Biochemist: The target is a DUF2187 domain-containing protein from Metabacillus: MHKEQPHSVTTVDYKRIDDNKCFVEVKGYDAILGSEFKGVIKFLNGEPFGDIIHPLNSSLSPDCRVFVTTYLITKYNEGEYN

The starting antibody Fv, numbered sequentially along each chain, is: VH: QVQLVQSGAEVKKPGSSVKVSCKASGGSSNDYTISWVRQAPGQGLEWMGWIFPVIGSTNYAQKFQGRVIITADESSNTAYMELNSLKSEDTAVYYCAKDGFNYDDSDEGDSFGLLGIWGQGTMVTVSS VL: DIVLTQTPLSLPVSLGDQASISCRSSQSVVTDYGISYLHWYLQKPGQSPKLLIYKASNRASGVPDRFSGSGSGTDFTLKISRVEAEDLGVYFCSQVNRRLPLTFGAGTKLELK

A model of the two together, with the target as the first chain:
């Protein structure tokens, strides 16, 4: 049984612009595609937006896209980007 | 309407460096990238790298890694491209171009690498 | 790196002709959701490039209806239904597939016979 490296994502940096808007840089690994990724996310009114998490245009595998989106929302709600 | 205005033409000697500026005006948002693309005389277009000015995140084409430094001054809405160790082969017009990081309903702003607005170009001539 | 091969490199036309320009990528530039990150630019003599078509088939703002883009995956086509003098110049295709660098085709020069 082969054990593949799992999906991963970490926050590289973030910048709060105002109460409604901040930017987050992430990097990680897409286990389905077997490749690293890097991207910038804009939080606007508590919702994250970015090419790597776009529901239709993301180049990440569907599972990895959901993984990254969940990570971002969790970190945001925990106050990690204040 | 966003406009990109670049610094003027430069003549450089081999082995020196050049720093080209690109000032964005007319926009109200920090959520875009600035790419640098060059074009040698009579040749095609070559992407060098980009920066997200708002957070300072950069990516460079492997060909230019170690020779190019792209920076931004958010307070002046100006991006810079510095190319070191110039050779005659670096003689080209250097363009800056804006890509939208826009997440509205417009498809034009929904992906990086879509170069919607271009500066006027800066001729850099490298000769002995 | 993804190589984009444009054909023809030179396309002589008469005004009013239909023109067709091909761009072939060495790897697919379509996402799992069917979006092709293939764009077209026009560079008129002495000018900067300008965005013409994005994501294979979408006209940029202000681009006349005589321009159309088509294709998916690896084979893309730009068509001009009736060439006008203002359409002369060099056409570049470009791509990004989330794996840098961004790359361009070598260009197709649309010129008068």
């Amino acid at each position: 049984m082969h054990k593949e490296q799992p999906h991963s994502v970490t926050t590289v940096d973030y910048k709060r612009i105002d109460d409604n808007k901040c930017f987050v840089e992430v990097k990680g690994y897409d286990a389905i595609l077997g490749s690293e990724f890097k991207g910038v996310i804009k939080f606007l009114n508590g919702e994250p937006f970015g090419d790597i998490i776009h529901p239709l245009n993301s180049s990440l595998s569907p599972d990895c896209r959901v993984f990254v989106t969940t990570y971002l929302i969790t970190k945001y709600n925990e106050g990690e980007y204040n | 309407q966003v406009q990109l205005v670049q610094s003027g033409a430069e003549v450089k000697k081999p082995g020196s460096s050049v720093k080209v500026s690109c000032k964005a005006s007319g926009g109200s948002s920090n959520d875009y990238t600035i790419s640098w693309v060059r074009q040698a005389p009579g040749q095609g277009l070559e992407w060098m790298g980009w920066i997200f000015p708002v957070i300072g995140s950069t990516n460079y084409a492997q060909k230019f890694q170690g020779r190019v430094i792209i920076t931004a001054d958010e307070s002046s809405n100006t991006a810079y491209m510095e190319l070191n160790s110039l050779k005659s082969e670096d003689t080209a017009v250097y363009y800056c171009a804006k890509d939208g990081f826009n997440y509205d309903d417009s498809d034009e702003g929904d992906s990086f690498g879509l170069l919607g607005i271009w500066g006027q170009g800066t001729m850099v001539t490298v000769s002995s | 790196d993804i190589v984009l091969t444009q054909t023809p490199l030179s396309l002589p036309v008469s005004l009013g002709d239909q023109a067709s320009i091909s761009c072939r990528s060495s790897q697919s530039v379509v996402t799992d959701y069917g979006i092709s990150y293939l764009h077209w630019y026009l560079q008129k003599p002495g000018q900067s490039p300008k965005l013409l078509i994005y994501k294979a088939s979408n006209r940029a703002s202000g681009v006349p209806d005589r321009f159309s883009g088509s294709g998916s995956g690896t084979d893309f086509t730009l068509k001009i239904s009736r060439v006008e003098a203002e359409d002369l110049g060099v056409y570049f295709c470009s791509q990004v597939n989330r794996r840098l660098p961004l790359t361009f085709g070598a260009g197709t020069k649309l010129e008068l016979k």

Structural biologist: Every structure and binding effect here is computed rather than measured.

Biochemist: Take heavy-chain Val54Ile + Phe101Tyr with light-chain Tyr33Thr. Val54 touches target Phe23 and hydrogen-bonds through its backbone to target Lys15, Phe101 has no steady partner, and Tyr33 rests against target Pro55 and Leu56. Are these mutations expected to increase affinity?

Structural biologist: No; a decrease is expected. The variant cannot be placed reliably on the target, so contacts cannot tell us why.

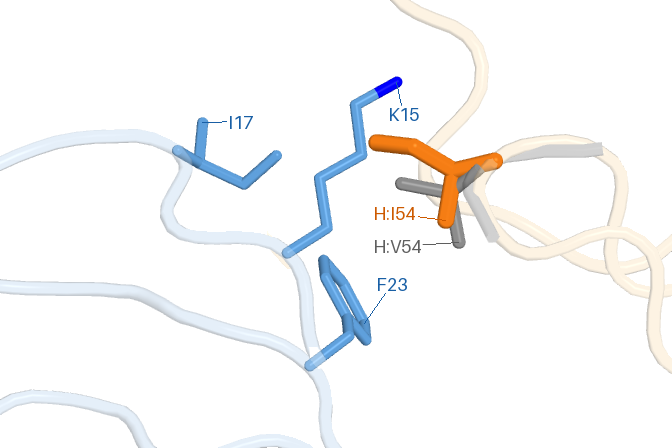
Heavy-chain Val54Ile, with the old side chain gray, the new one orange, and target Lys15, Ile17 and Phe23 blue. The close-ups each come from a single predicted structure, whose polar contacts are dashed; the description keeps to bonds found in a majority of the models.

Biochemist: Heavy-chain Ile55 nestles among target Asp13, Tyr14, Phe23 and Val24, Tyr103 meets target Lys42 and Phe49, and Phe112 contacts target Asp51. Does Ile55Arg + Tyr103Asn + Phe112Asn bind less or more avidly than the parent?

Structural biologist: Less avidly, by prediction, with no dependable binding arrangement. A charged arginine may suit the largely hydrophobic patch poorly, though its effect is not isolated.

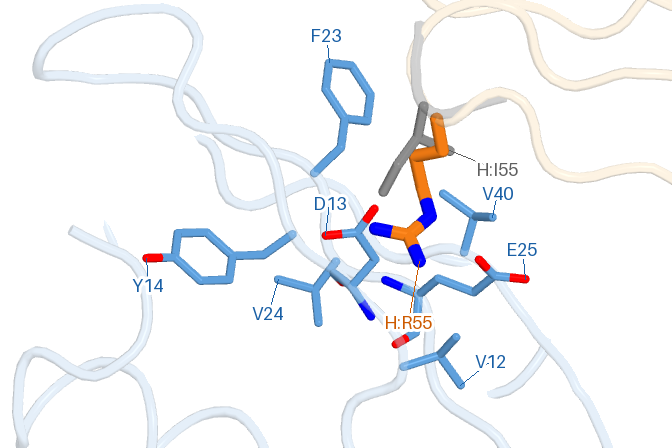
Heavy-chain Ile55Arg, overlaid on the parent's pose, near target Asp13, Tyr14, Phe23 and Val24.

Biochemist: Heavy-chain Asp110 sits near the like-charged target Asp51, and light-chain Arg99 grazes target Leu33. How would you describe the impact of Asp110Asn + Arg99Leu?

Structural biologist: Negligible, the predictions say. Asn110 only brushes target Asp51, and Leu99 target Ser35. Any repulsion relieved seems to matter little here.

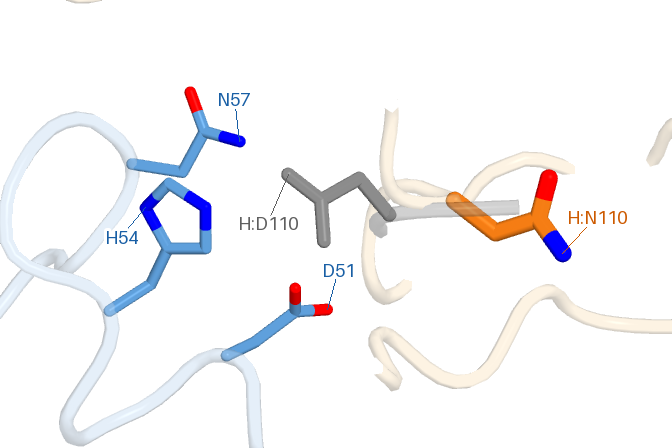
Heavy-chain Asp110Asn with target Asp51, His54 and Asn57.

Biochemist: Consider heavy-chain Asp31Tyr + Ser111Gly with light-chain Arg98Lys. Asp31 touches target Phe23 and forms a salt bridge with target Lys42. Ser111 skims target Asp51, while Arg98 pairs with that aspartate and touches target Ser59. Should affinity rise?

Structural biologist: No; a decrease is expected, and the complex is too uncertain to read. Losing the acid beside target Lys42, or arginine's broad charged group beside target Asp51, could be responsible.

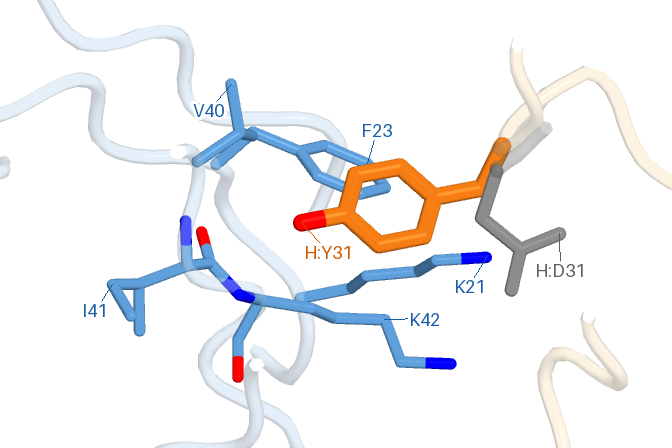
Heavy-chain Asp31Tyr, overlaid on the parent's pose, near target Lys21, Phe23 and Lys42.

Biochemist: Heavy-chain Thr58 hydrogen-bonds through its backbone to target Lys38, which heavy-chain Asn59 just reaches. Does Thr58Arg + Asn59Phe bind less or more avidly?

Structural biologist: Less avidly, as modelled, and no trustworthy pose emerges. Added positive charge and bulk beside a lysine may be unwelcome.

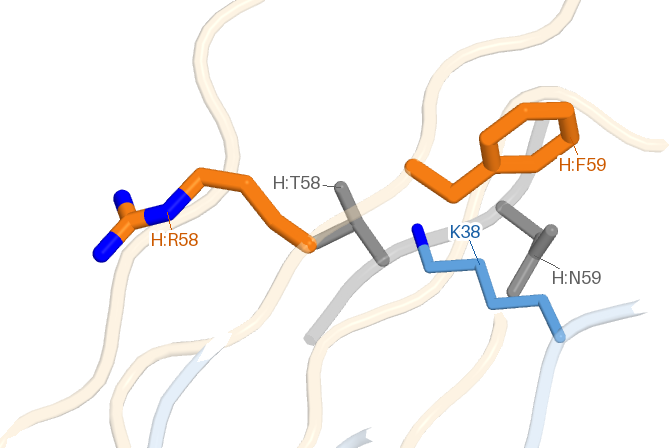
Heavy-chain Thr58Arg + Asn59Phe with target Lys38.

Biochemist: What is the impact of heavy-chain Ser57Asn + Tyr103Arg with light-chain Tyr37Gly? Ser57 hydrogen-bonds to target Glu25, Tyr103 lies against target Lys42 and Phe49, and Tyr37 leans on target Asn57 and bonds to its backbone.

Structural biologist: Negative, most likely, and the predicted placement is unreliable. Asparagine might disturb the serine's hydrogen bond, or arginine might repel target Lys42.

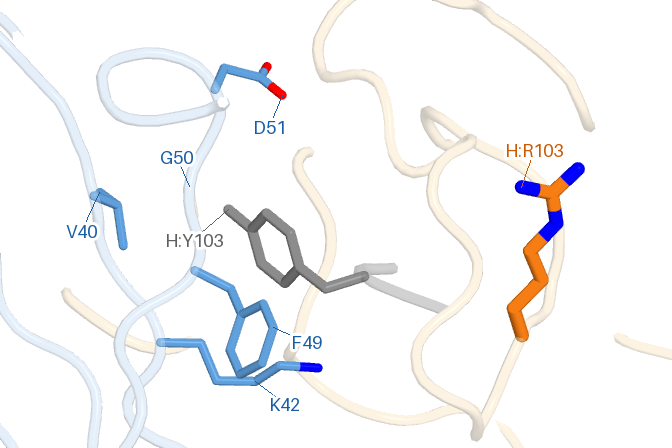
Heavy-chain Tyr103Arg, overlaid on the parent's pose, near target Lys42 and Phe49.

Biochemist: Heavy-chain Phe101Val + Tyr103Glu removes two rings, the first without a steady partner, the second against target Lys42 and Phe49. Is it expected to increase affinity?

Structural biologist: No; no real change is expected. Neither new residue holds a contact, while heavy-chain Val54 picks up target Ile17. The tyrosine's packing appears dispensable.

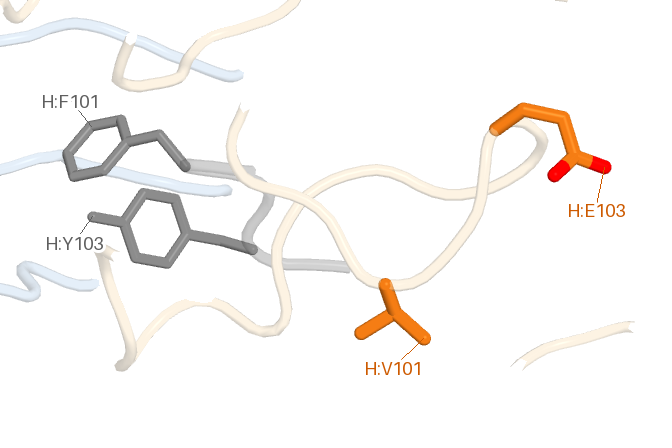
Heavy-chain Phe101Val + Tyr103Glu, with the parent overlaid on the new pose and no target residue close enough to draw.

Biochemist: Light-chain Tyr33 covers target Pro55 and Leu56, and light-chain Lys55 grazes target Asn57. Does Tyr33Leu + Lys55Leu bind less or more avidly?

Structural biologist: About equally, by prediction, so the starting design remains the parent. Leu33 keeps target Leu56, Leu55 has no lasting contact, and heavy-chain Asn30 gains a hydrogen bond to target Lys21. Leucine may preserve enough of the ring's hydrophobic contact.

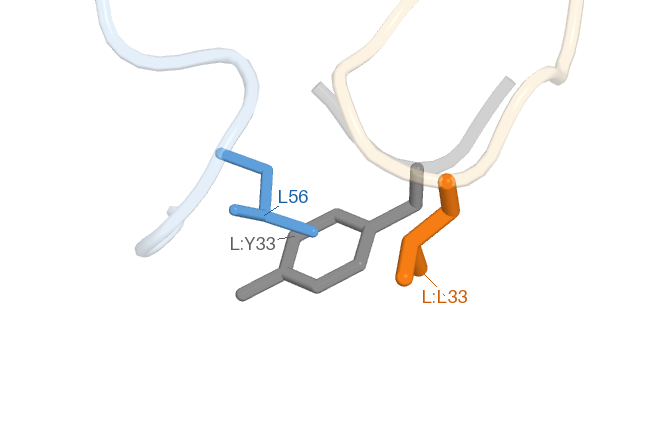
Light-chain Tyr33Leu near target Leu56, with the parent overlaid on the new pose.

Biochemist: Heavy-chain Phe112 meets target Asp51, and light-chain Tyr37 meets target Asn57, each through packing and a hydrogen bond. How would you describe the impact of Phe112Leu + Tyr37Ser?

Structural biologist: Positive, according to the predictions, and this becomes the parent. Leu112 still touches target Asp51 without the hydrogen bond, and Ser37 loses contact. However, heavy-chain Phe101 now reaches target Gly50 and Asp51, and heavy-chain Asp104 forms a salt bridge with target Lys42. The smaller side chains may together let CDR-H3 settle differently.

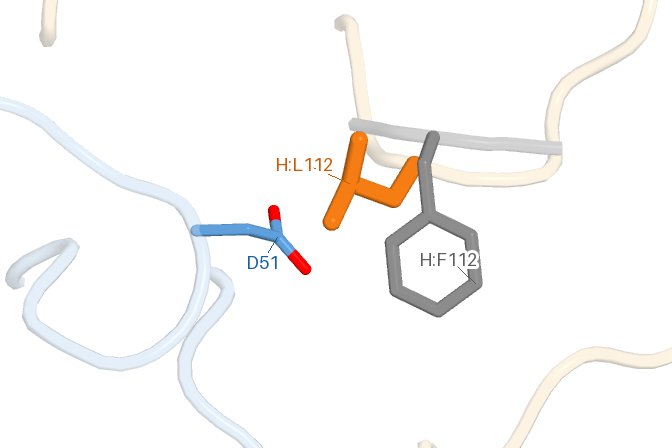
Heavy-chain Phe112Leu with target Asp51.

Biochemist: Heavy-chain Ile55 now contacts target Asp13, Tyr14, Phe23, Val24 and Val40, while heavy-chain Asp110 brushes target Asn57. Is Ile55Leu + Asp110Asn expected to increase affinity?

Structural biologist: No; it is expected to stay about level. Leu55 meets target Tyr14, Lys15, Phe23 and Glu25, and Asn110 grazes target Asp51. Heavy-chain Phe52 gains target Phe23, but heavy-chain Val54 loses its hydrogen bond and Phe101 its new packing. These may cancel out.

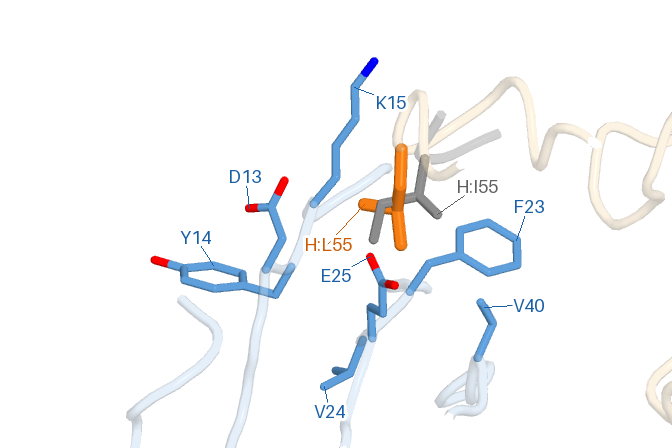
Heavy-chain Ile55Leu with target Tyr14, Lys15, Phe23, Glu25 and Val40.

Biochemist: Heavy-chain Asp104 pairs with target Lys42, and light-chain Asp32 rests on target Pro62. Does Asp104Ser + Asp32Lys bind less or more avidly than the parent?

Structural biologist: Less avidly, as computed. Ser104 scarcely reaches target Phe49, and Lys32 only skims target Pro62. Heavy-chain Phe101 leaves target Asp51, and light-chain Tyr33 lets go of target Ser58 and Leu60. Both the lost salt bridge and a disturbed CDR-L1 could contribute.

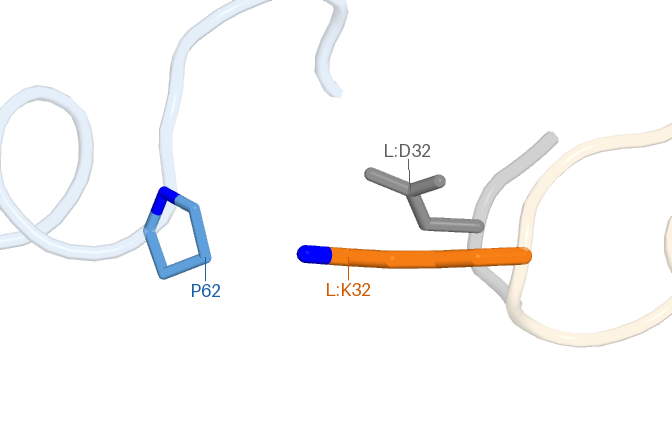
Light-chain Asp32Lys near target Pro62, with the parent overlaid on the new pose.

Biochemist: What impact does heavy-chain Glu108Arg + Asp110Asn with light-chain Pro101Ile have? Glu108 lightly touches target His54 and Asn57, Asp110 brushes the latter, and Pro101 has no steady partner.

Structural biologist: Strongly positive, by prediction, making this the parent. The pose shifts. Arg108 forms a salt bridge with target Glu47, lies against target Phe49 and bonds backbone to backbone with target Gly50. Asn110 touches that glycine and hydrogen-bonds to the target backbone at Val40 and Asp51. Ile101 makes no steady contact.

Heavy-chain Phe52 and Phe101 gain target Phe23, heavy-chain Asn59 replaces Thr58 in bonding to target Lys38, and heavy-chain Ile55 loses target Tyr14 and Val40. Arginine plausibly suits this acidic stretch better than glutamate, and earlier variants carrying Asp110Asn changed little, but no mutation is isolated.

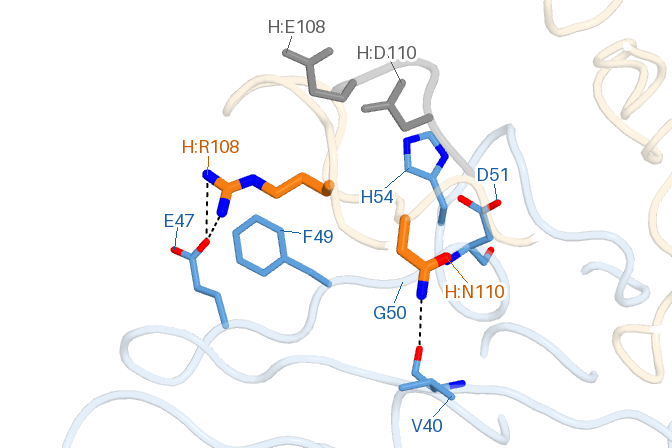
Heavy-chain Glu108Arg + Asp110Asn near target Val40, Glu47, Phe49, Gly50 and Asp51, with the parent overlaid on the new pose.

Biochemist: Heavy-chain Ser57 hydrogen-bonds to target Glu25, and heavy-chain Gly109 skims target Gly50, Asp51 and His54. Is Ser57Gly + Gly109Leu expected to increase affinity?

Structural biologist: No; a large decrease is expected. Gly57 merely grazes target Glu25, Leu109 hardly engages target Val40 and Asp51, and heavy-chain Phe101 loses target Phe23, Val40 and Ile41. The serine's hydroxyl may be missed, and CDR-H3 may need glycine's small size or flexibility.

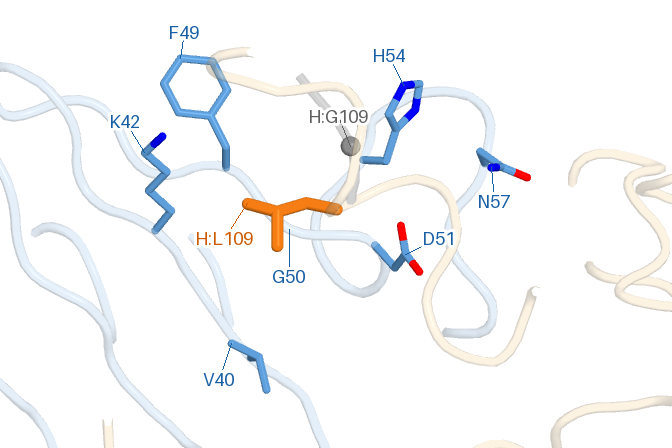
Heavy-chain Gly109Leu with target Val40, Gly50, Asp51 and His54.

Biochemist: Heavy-chain Asp31 touches target Phe23 and pairs with target Lys42, while heavy-chain Ile55 contacts target Asp13, Phe23 and Val24. Does Asp31Glu + Ile55Leu bind less or more avidly?

Structural biologist: More avidly, as modelled, and both mutations carry forward. Glu31 keeps those contacts and adds a salt bridge to target Lys21. Leu55 spreads across target Tyr14, Lys15, Phe23, Val24 and Glu25. Heavy-chain Leu112 gains a backbone hydrogen bond to target Asp51, though heavy-chain Phe101 loses target Ile41. Glutamate's extra reach probably lets it span both lysines, but the leucine may also help.

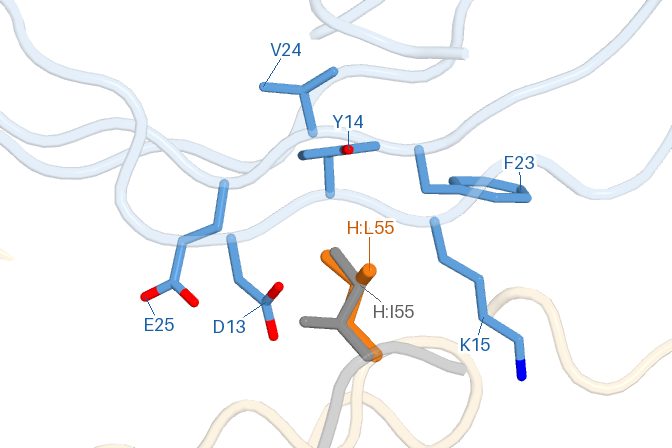
Heavy-chain Ile55Leu with target Asp13, Tyr14, Lys15, Phe23, Val24 and Glu25.

Biochemist: Heavy-chain Asn110 touches target Gly50 and bonds to the target backbone at Val40 and Asp51, and light-chain Asp32 rests on target Pro62. How would you describe the impact of Asn110Asp + Asp32Gln?

Structural biologist: Negligible, by prediction, so the parent stays. Gln32 keeps the proline contact. Asp110 loses the bond to target Val40 but retains target Gly50 and Asp51, despite the like charge. Gains elsewhere, including heavy-chain Tyr103 against target Phe49, may offset the losses.

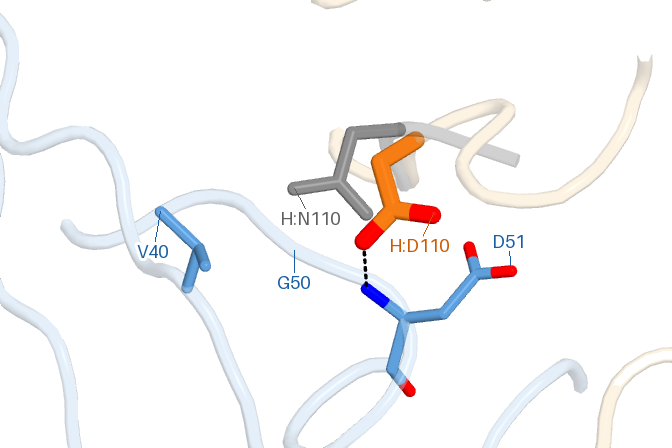
Heavy-chain Asn110Asp with target Val40, Gly50 and Asp51.

Biochemist: Take heavy-chain Leu112Phe with light-chain Arg99Leu + Leu102Ile. Leu112 touches target Val40 and bonds through its backbone to target Asp51, Arg99 lies against target Glu36, and Leu102 has no steady partner. Should affinity increase?

Structural biologist: No; little change is expected. Phe112 keeps the backbone bond but not the packing, Leu99 covers target Glu36, Phe37 and Lys38, and Ile102 stays unengaged. Heavy-chain Asn110 loses its bonds to the target backbone, perhaps cancelling the added packing.

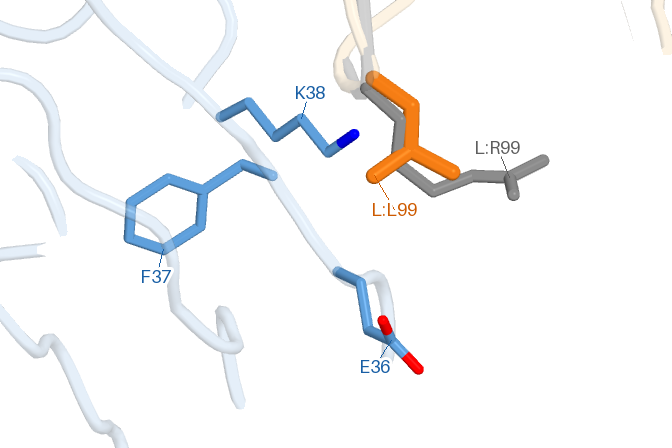
Light-chain Arg99Leu with target Glu36, Phe37 and Lys38.

Biochemist: Which design comes out best overall?

Structural biologist: The one with heavy-chain Asp31Glu + Ile55Leu + Glu108Arg + Asp110Asn + Phe112Leu and light-chain Tyr37Ser + Pro101Ile. Its interface is confidently modelled, and it is predicted to bind far better than the start. Its sequence is: VH: QVQLVQSGAEVKKPGSSVKVSCKASGGSSNEYTISWVRQAPGQGLEWMGWIFPVLGSTNYAQKFQGRVIITADESSNTAYMELNSLKSEDTAVYYCAKDGFNYDDSDRGNSLGLLGIWGQGTMVTVSS VL: DIVLTQTPLSLPVSLGDQASISCRSSQSVVTDYGISSLHWYLQKPGQSPKLLIYKASNRASGVPDRFSGSGSGTDFTLKISRVEAEDLGVYFCSQVNRRLILTFGAGTKLELK

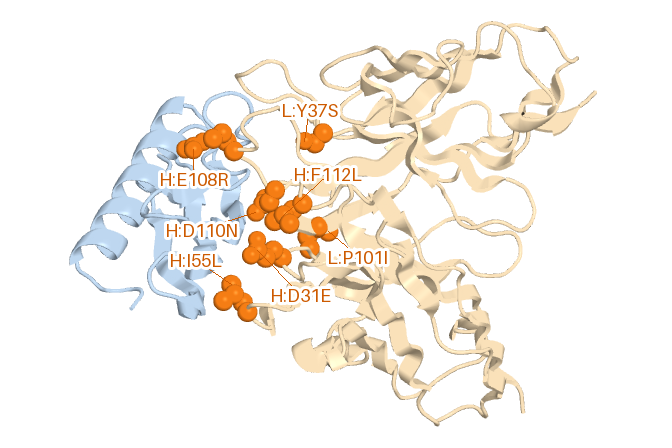
The final complex, with the target pale blue, the binder pale orange and side chains that differ from the start as orange spheres.

Biochemist: So what does this target want from a binder?

Structural biologist: The predictions favor hydrophobic heavy-chain residues at 52, 54 and 55 around target Phe23, ringed by polar partners. On the heavy chain, these are Glu31 for target Lys21 and Lys42, Glu74 for target Lys15, Ser57 for target Glu25, and Asn59 for target Lys38.

Along target Phe49 to Asp51, they favor a CDR-H3 close enough for backbone hydrogen bonds, with arginine at 108, glycine at 109, and asparagine or aspartate at 110. Leucine at 112 arrives with a predicted gain, although phenylalanine is later tolerated. On the light chain, Thr31, Asp32, Tyr33 and Ile35 cover the target from Leu56 to Pro62, while Arg98 engages target Phe37, Lys38 and Ser59.

They disfavor variants with arginine at heavy-chain 55 or 58, tyrosine at heavy-chain 31, bulk at heavy-chain 109, a replaced heavy-chain Ser57, or lysine at light-chain 32. Each of those mutations comes with others, so these cautions remain inferences.